The site on this target, a NUDIX hydrolase from an unclassified Chelativorans, poses a mixed chemical problem. Greasy side chains lie beside exposed backbone groups and positively charged arginines, so a binder has to cover nonpolar surface while supplying partners for the polar groups it takes away from water.

The target sequence is: MSENLLENSVSEHSSDIVYEQYGTLPWRVNRHGDIEILLITSRQHKRWIVPKGWLVSGRSQFLSAALEAFQEAGVIGEVYPHPIGDYKYTKAWDDGTFQNRRVTLFSLHVRGTLINWPERADRKRRWVTFEEALQLIAEPDLVRLLQKIRSNTGILTELDRNHPAMLVSNNMHDPS

The starting design, a 63-residue minibinder, is: MSRKNKSAATIKKEAQAEIKRMFLSIMDFAATIKPGDTAGVKKFQRLYSELLDYIDENPVDDN

Computed backbone of the complex, before any changes:
């Protein structure tokens, strides 16, 4: 709500502004029936994160998130068009400026993993269990979100119980 | 160009390239779909389903 009033003043340094990003929680079921999730490293500090980025003009939030998963992590699959949660973090620069950012996450059931992908040279990727992810991730708000999802993994797998076509049916366009 | 001379590695590399091309082409098409374009949405759904089928038929990754 207040976000709309402040987005036009992005050049203004304000702790009230929250910059919106969109990402995925990529997952698969291994041969033993266990859920694994995919993490990637950030470029600067090599911290374990999920694939995320900015809204791509002309695309919905979930398709922007799916595109980032391809670009950063080399994965493609069925993206569920409704958010599974969000988390916040602060990006800081050496000059003392910062941004408060919110990442809205979408479930991505991975169907394909590329050997060569756009950001392969800049990033590592790793399939992990939830328990491993909770040990690797430093961002506290993401840890809390993953703990919630671990408690009810049905949030992730809802897409598998619905038709594959649901991935794109109702949210092709961001109404904003 | 002889089909008999293609190695498994070459076939895998070619499938990976096709997957990338299909994905990006479909995402570019999706960006042209305007609100209320029901036919455009159905075409996107069909194309994306074809991509997923292609991925399933060409298992060239470690999953």
């Amino acid at each position: 709500m207040s976000e709309n009033l402040l987005e036009n003043s992005v050049s203004e340094h304000s702790s009230d502004i929250v910059y919106e990003q969109y990402g995925t929680l990529p997952w698969r079921v291994n041969r033993h029936g266990d859920i694994e999730i995919l993490l990637i490293t950030s470029r600067q500090h090599k911290r374990w994160i999920v694939p995320k980025g900015w809204l791509v003009s002309g695309r919905s939030q979930f398709l922007s998130a799916a595109l980032e998963a391809f670009q950063e992590a080399g994965v493609i699959g069925e993206v569920y068009p409704h958010p599974i949660g969000d988390y916040k973090y602060t990006k800081a620069w050496d000059d003392g400026t910062f941004q408060n950012r919110r990442v809205t996450l979408f479930s991505l059931h991975v169907r394909g993993t590329l050997i060569n992908w756009p950001e392969r040279a800049d990033r590592k990727r790793r399939w992990v269990t939830f328990e491993e992810a909770l040990q690797l991730i430093a961002e506290p708000d993401l840890v809390r979100l993953l703990q919630k999802i671990r408690s009810n993994t049905g949030i992730l797998t809802e897409l598998d119980r619905n038709h594959p076509a649901m991935l794109v049916s109702n949210n092709m366009h961001d109404p904003s | 160009m002889s089909r008999k001379n293609k190695s498994a590695a070459t076939i895998k590399k070619e499938a990976q390239a096709e997957i990338k091309r299909m994905f990006l082409s479909i995402m570019d098409f999706a960006a042209t779909i305007k609100p209320g374009d029901t036919a455009g949405v159905k075409k996107f759904q069909r194309l994306y389903s074809e991509l997923l089928d292609y991925i399933d038929e060409n298992p060239v990754d470690d999953n």

All structures and binding outcomes here come from computer prediction, with no laboratory measurement behind them.

The binder's first helix lies across target L63, L67, F70 and L114, and its D28 pairs with target R59. Its second helix meets target G77, R111 and the loop around V168, with binder D56 forming a salt bridge to R111. Each candidate is made from the best design so far, called the parent sequence, and every change is to the binder.

## Candidate 1: I19→Q and F23→L

Relative to the parent sequence, I19→Q with F23→L is predicted to strongly disfavor complex formation. In the first helix, I19 rests on target L114 and F23 on target L67, F70 and I76. The candidate has no reliable docked position. Making one side chain polar and shrinking the other could each spoil nonpolar packing, and this pair cannot separate the effects.

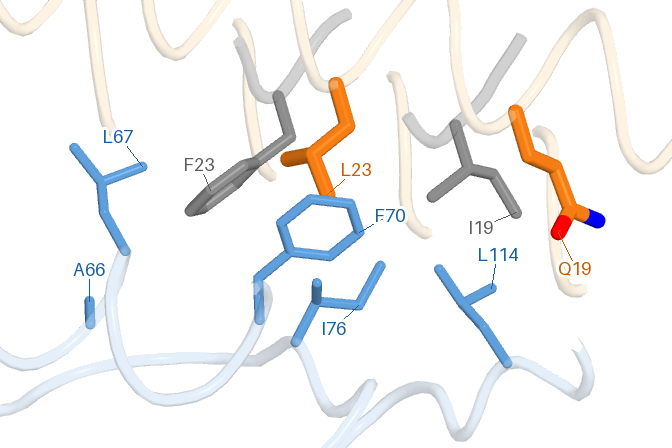
Binder I19→Q and F23→L near target L67, F70, I76 and L114, with old side chains in gray, new ones in orange and target residues in blue. These views use one predicted model apiece and draw its polar contacts as dashes; the text goes by what most predictions agree on, which may be fewer bonds.

## Candidate 2: D61→E

If D61→E is introduced, predicted binding stays about the same. Either acid touches target T113 from the binder's tail, so the extra methylene appears to add little. The parent sequence is kept.

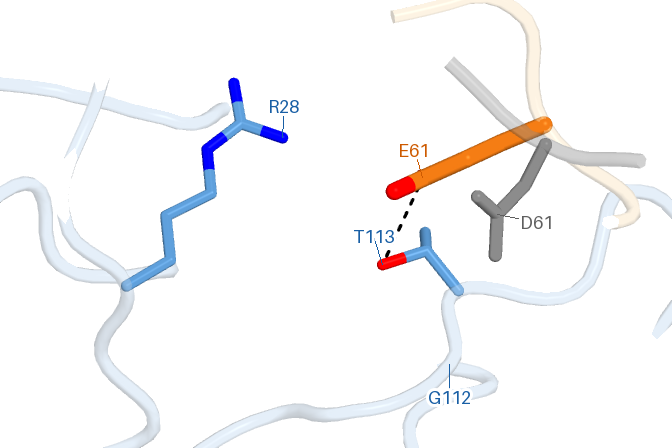
Binder D61→E beside target R28, G112 and T113.

## Candidate 3: F44→Y and Y48→L

The combination of F44→Y and Y48→L is a large predicted regression. In the parent's second helix, F44 lies against target V168 and M172, while Y48 hydrogen-bonds to the backbone of target G77. L48 touches target G77 and E78 but has no hydroxyl to offer. The binder docks differently, with Y44 now bonding to G77 and touching target H163. That backbone may attract a tyrosine hydroxyl, but recovering the bond does not rescue the design.

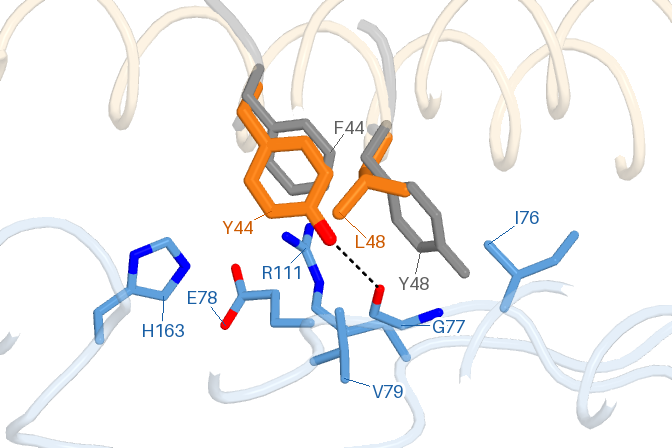
Binder F44→Y and Y48→L near target G77, E78 and H163, with the parent laid onto the candidate's pose.

## Candidate 4: K20→M and Q45→K

If K20→M and Q45→K go ahead, the parent sequence is expected to be outperformed. In the first helix, M20 keeps lysine's contacts with target F70 and L114, plausibly suiting them better because it is uncharged. In the second, position 45 leaves target V168 to lie on L167 and hydrogen-bond to the S169 backbone. Binder M27 also gains target R59 and L67, and Q16 gains a bond to the target N116 backbone. Neither change can be credited alone, and both pass into the new parent sequence.

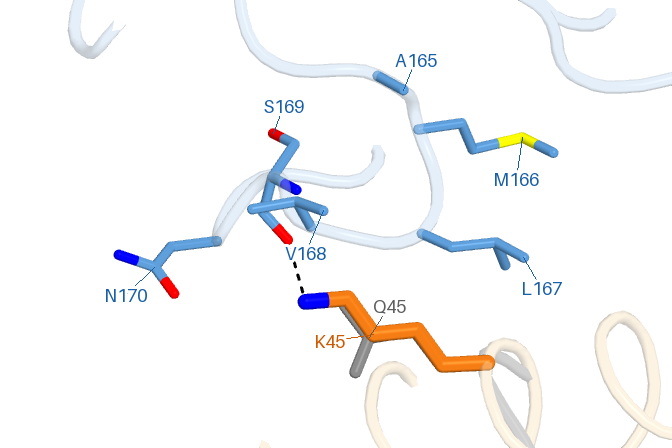
Binder Q45→K beside target L167, V168 and S169.

## Candidate 5: Q16→K and N63→W

The calculations indicate that Q16→K with N63→W strongly disfavors complex formation. Q16, in the first helix, hydrogen-bonds to the backbone of target I115 and N116, whereas the terminal N63 only grazes target R28 and R31. No dependable complex emerges. Lysine cannot reproduce an amide's ability to both donate and accept hydrogen bonds, though the bulky tryptophan may also be responsible.

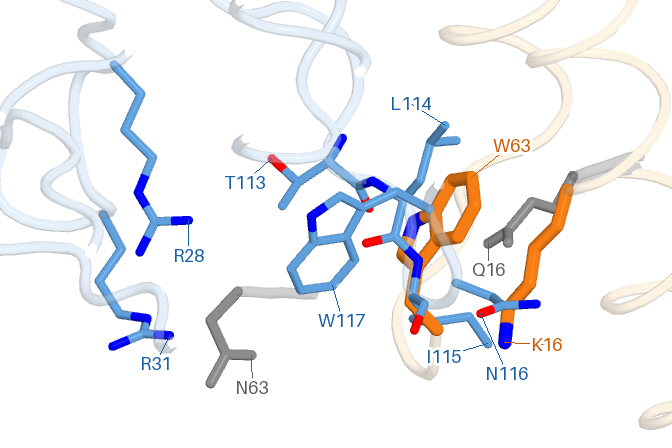
Binder Q16→K and N63→W near target R28, R31, I115 and N116, with the candidate laid onto the parent's pose.

## Candidate 6: F44→V and D61→L

Versus the parent sequence, F44→V with D61→L is predicted to bind far worse. F44 reaches target M166 and M172, but the smaller valine meets V168 instead, and binder K45 loses its hold on target L167 and S169. In the tail, L61 finds target L114, where aspartate only skims T113 and I115. Lost aromatic bulk is a plausible cause, although it is not isolated.

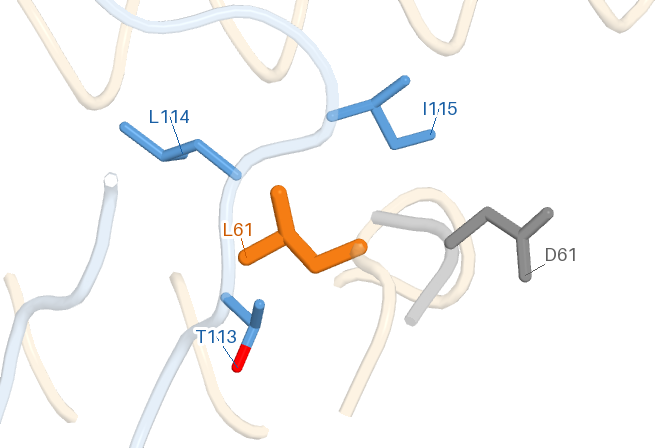
Binder D61→L beside target T113, L114 and I115.

## Candidate 7: D28→L

Relative to the parent sequence, D28→L seems in the model to disfavor complex formation. The first helix gives up its salt bridge to target R59, which leucine hardly reaches, and neighboring M27 loses side-chain packing against target R59 and L67. The likely reason is that a hydrocarbon offers arginine no polar partner.

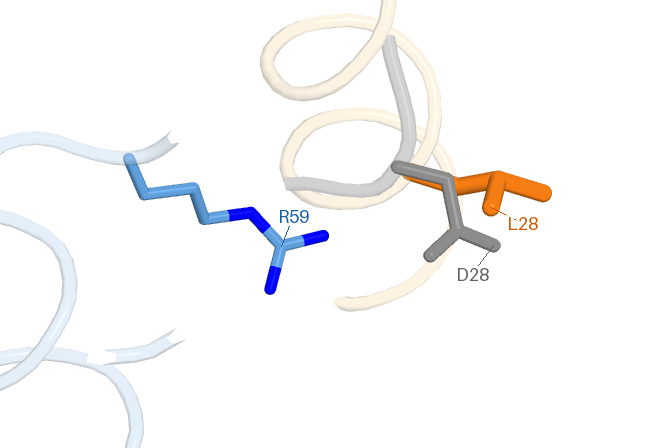
Binder D28→L beside target R59.

## Candidate 8: F23→L

If F23→L is introduced alone, predicted binding weakens sharply. The phenyl ring spans target L67, F70 and I76, and with leucine the model cannot place the binder confidently. Both side chains are hydrophobic, so the ring's size and flat shape probably matter. This change could suffice to explain candidate 1, leaving the effect of I19→Q unknown.

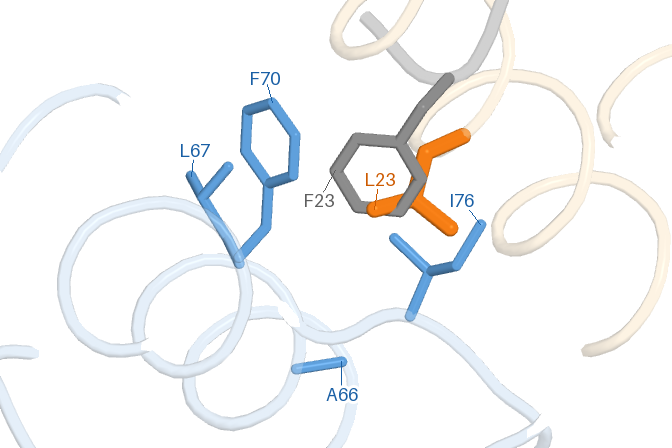
Binder F23→L among target A66, L67, F70 and I76.

## Candidate 9: D28→N

The entry for D28→N shows essentially no predicted difference from the parent sequence. A hydrogen bond to target R59 replaces the salt bridge. Taken with the leucine result, this suggests that the arginine needs a polar partner but not necessarily a charged one. D28 stays.

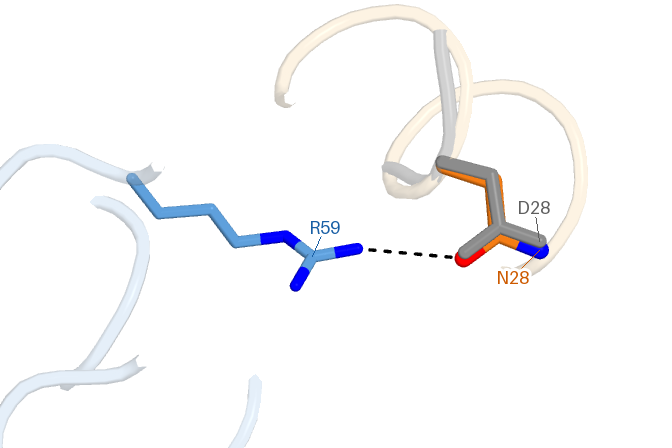
Binder D28→N beside target R59.

## Candidate 10: Q16→T and L52→N

If Q16→T and L52→N go ahead, the parent sequence is expected to remain much the better binder. T16 touches target L114 but loses the backbone bonds to I115 and N116. In the second helix, N52 keeps leucine's contact with target R111 but loses G77. Threonine may lack the reach, and asparagine the nonpolar surface, and either could account for the drop.

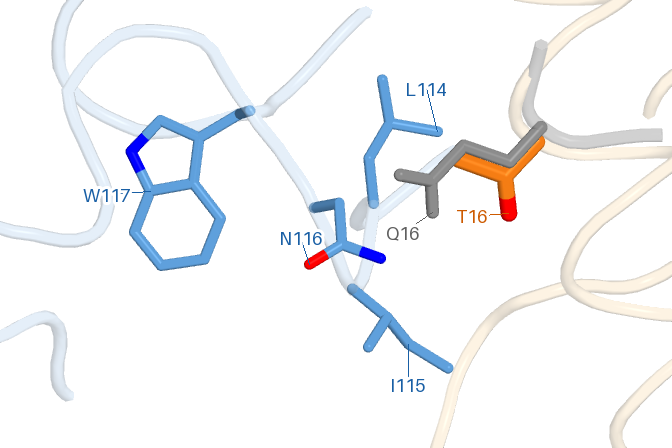
Binder Q16→T beside target L114, I115 and N116.

## Candidate 11: Q16→N

The calculations indicate that Q16→N favors complex formation. Asparagine preserves the hydrogen bonds to the backbone of target I115 and N116 and adds packing against N116, while binder M20 shifts from target L114 to W117. The same amide on a shorter, less flexible stalk may fit this loop more snugly. N16 joins the parent sequence.

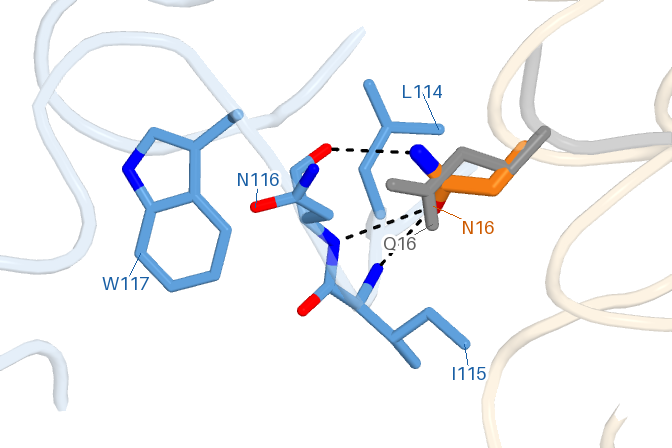
Binder Q16→N beside target L114, I115, N116 and W117.

## Candidate 12: N16→Q and V60→I

Versus the parent sequence, N16→Q with V60→I is predicted to bind worse. Glutamine retains the backbone bond to target I115 but loses N116, and binder M20 returns from target W117 to L114. In the tail, I60 adds target T113 to valine's contact with L114. Undoing the previous gain could explain the result, so isoleucine's own effect is uncertain.

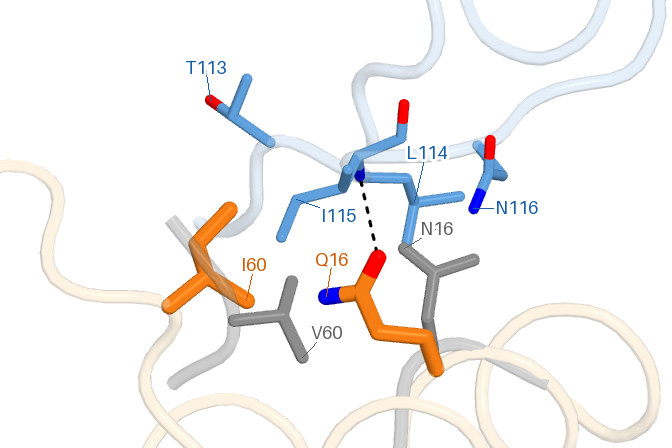
Binder N16→Q and V60→I near target T113, L114, I115 and N116.

## Candidate 13: F23→Y and L52→S

Relative to the parent sequence, F23→Y with L52→S is predicted to strongly disfavor complex formation. No trustworthy binding arrangement is found. Tyrosine would bring a hydroxyl to the greasy patch of target L67, F70 and I76, while serine removes most of the side chain lying on target G77 and R111. Either could be costly.

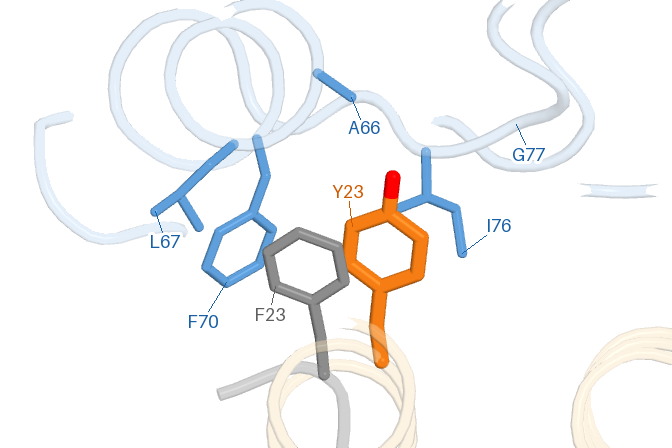
Binder F23→Y among target L67, F70 and I76.

## Candidate 14: K45→H

If K45→H is introduced, predicted binding is about unchanged. Histidine rests on target V168, giving up lysine's contact with L167 and its bond to the S169 backbone. That bond appears dispensable, or is offset by new packing elsewhere, such as binder I33 on target M172. K45 is retained.

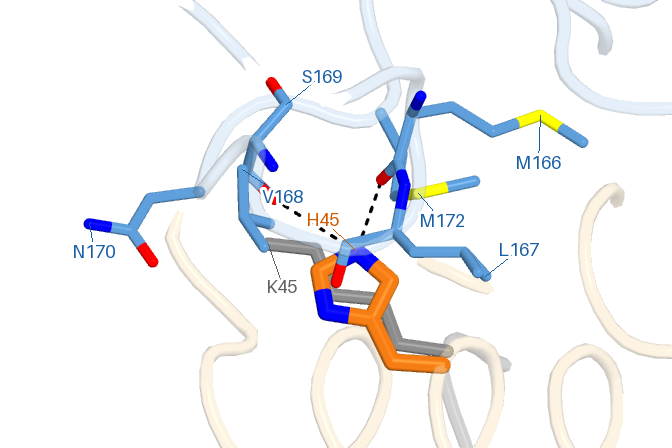
Binder K45→H beside target L167, V168, S169 and M172.

## Candidate 15: K45→N

With K45→N, the prediction is again roughly level with the parent sequence, which is kept. Asparagine loses lysine's contacts and merely brushes target A165, M166 and V168, so position 45 looks tolerant. This hints that M20 matters more in candidate 4, without proving it.

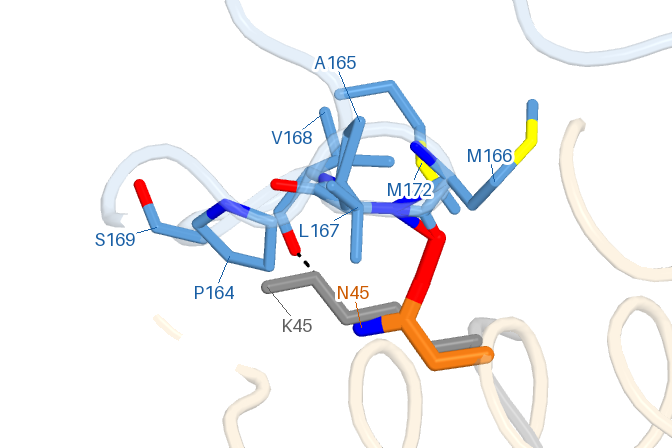
Binder K45→N near target A165, M166, V168 and S169.

## Candidate 16: I55→L

If I55→L goes ahead, the parent sequence is expected to be matched. Late in the second helix, leucine keeps isoleucine's contact with target I76 and adds R111 and G112. These extra contacts bring no evident gain, and I55 stays.

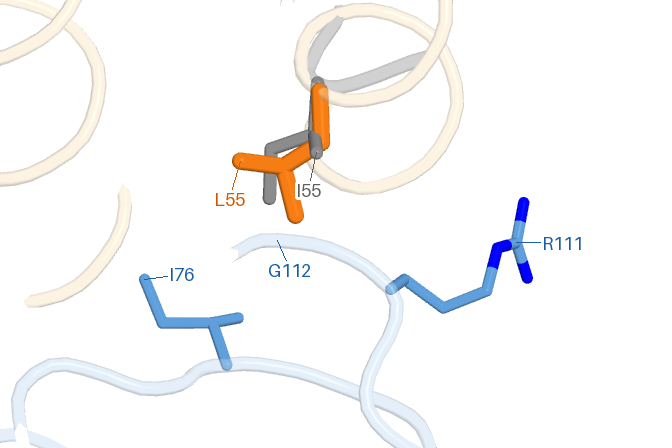
Binder I55→L beside target I76, R111 and G112.

## Candidate 17: V41→A and D61→A

The calculations indicate that V41→A with D61→A is about neutral toward complex formation. In the second helix, alanine still reaches target M172, and in the tail A61 settles against target T113, which aspartate scarcely meets. Neither original side chain appears essential, but the parent sequence stands.

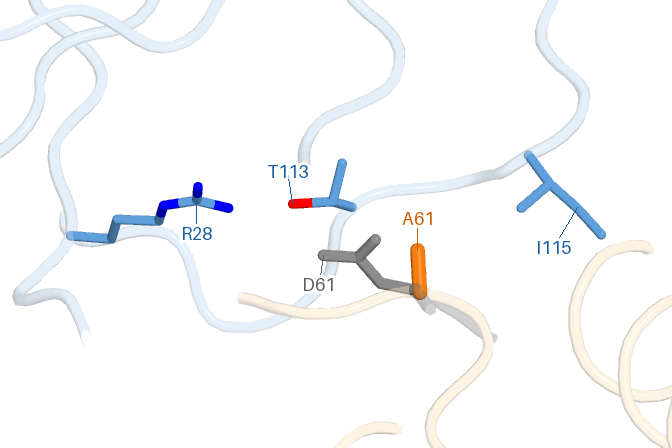
Binder D61→A near target R28, T113 and I115.

## Candidate 18: D28→E and Y48→G

Versus the parent sequence, D28→E with Y48→G is predicted to bind far worse. The model finds no convincing placement. Glutamate keeps the charge that pairs with target R59, whereas glycine removes Y48's bond to the target G77 backbone and its packing on target M166 and L167. Glycine also tends to destabilize helices, making it the likelier cause, though the changes are not separated.

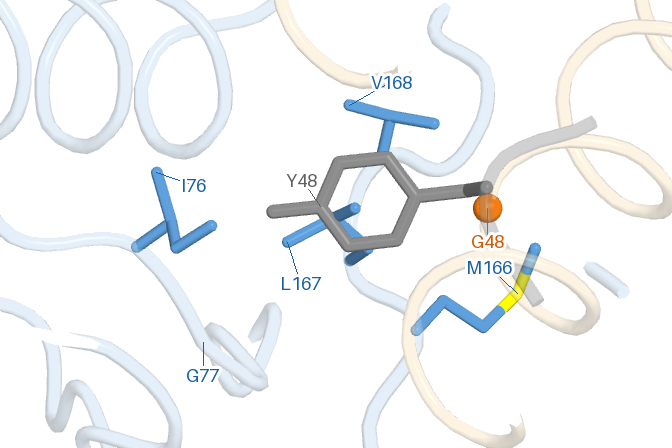
Binder Y48→G near target G77, M166 and L167.

## What the target wants

The best design is candidate 11, which carries Q16→N, K20→M and Q45→K. It has a confidently modelled interface and is predicted to bind far better than the start.

Its sequence is: MSRKNKSAATIKKEANAEIMRMFLSIMDFAATIKPGDTAGVKKFKRLYSELLDYIDENPVDDN

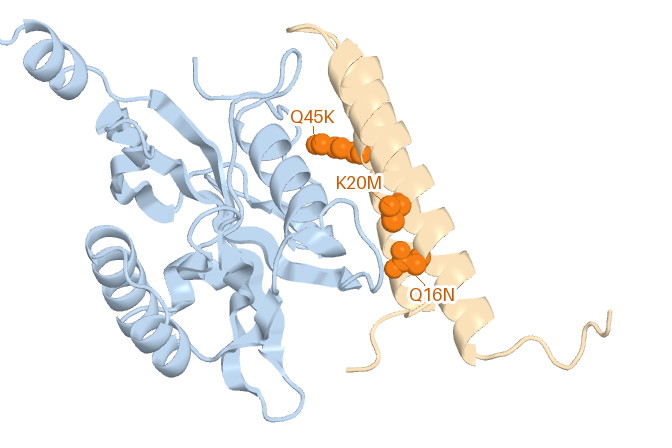
The final complex, with the target in pale blue, the binder in pale orange and side chains that differ from the start as orange spheres.

The predictions favor a nonpolar center on the first helix, with binder F23 against target L67, F70 and I76, flanked by I19, M20, L24 and M27. Around it they favor specific polar partners: a short amide at binder position 16 for the target I115 and N116 backbone, and aspartate or asparagine at 28 for target R59.

On the second helix they support keeping F44 against target L63 and M166, Y48 bonded to the target G77 backbone, and L52 over target G77 and R111, although these positions are only changed in pairs. The salt bridge from binder D56 to target R111 is untested. Binder positions 41, 45, 55 and 61 accept some substitutions with little predicted effect.

The clearest things to avoid, on these predictions, are leucine in place of the ring at binder position 23 and a greasy side chain at 28. More tentatively, they argue against shrinking the aromatics at 44 and 48, making 52 small and polar, or giving up the amide at 16.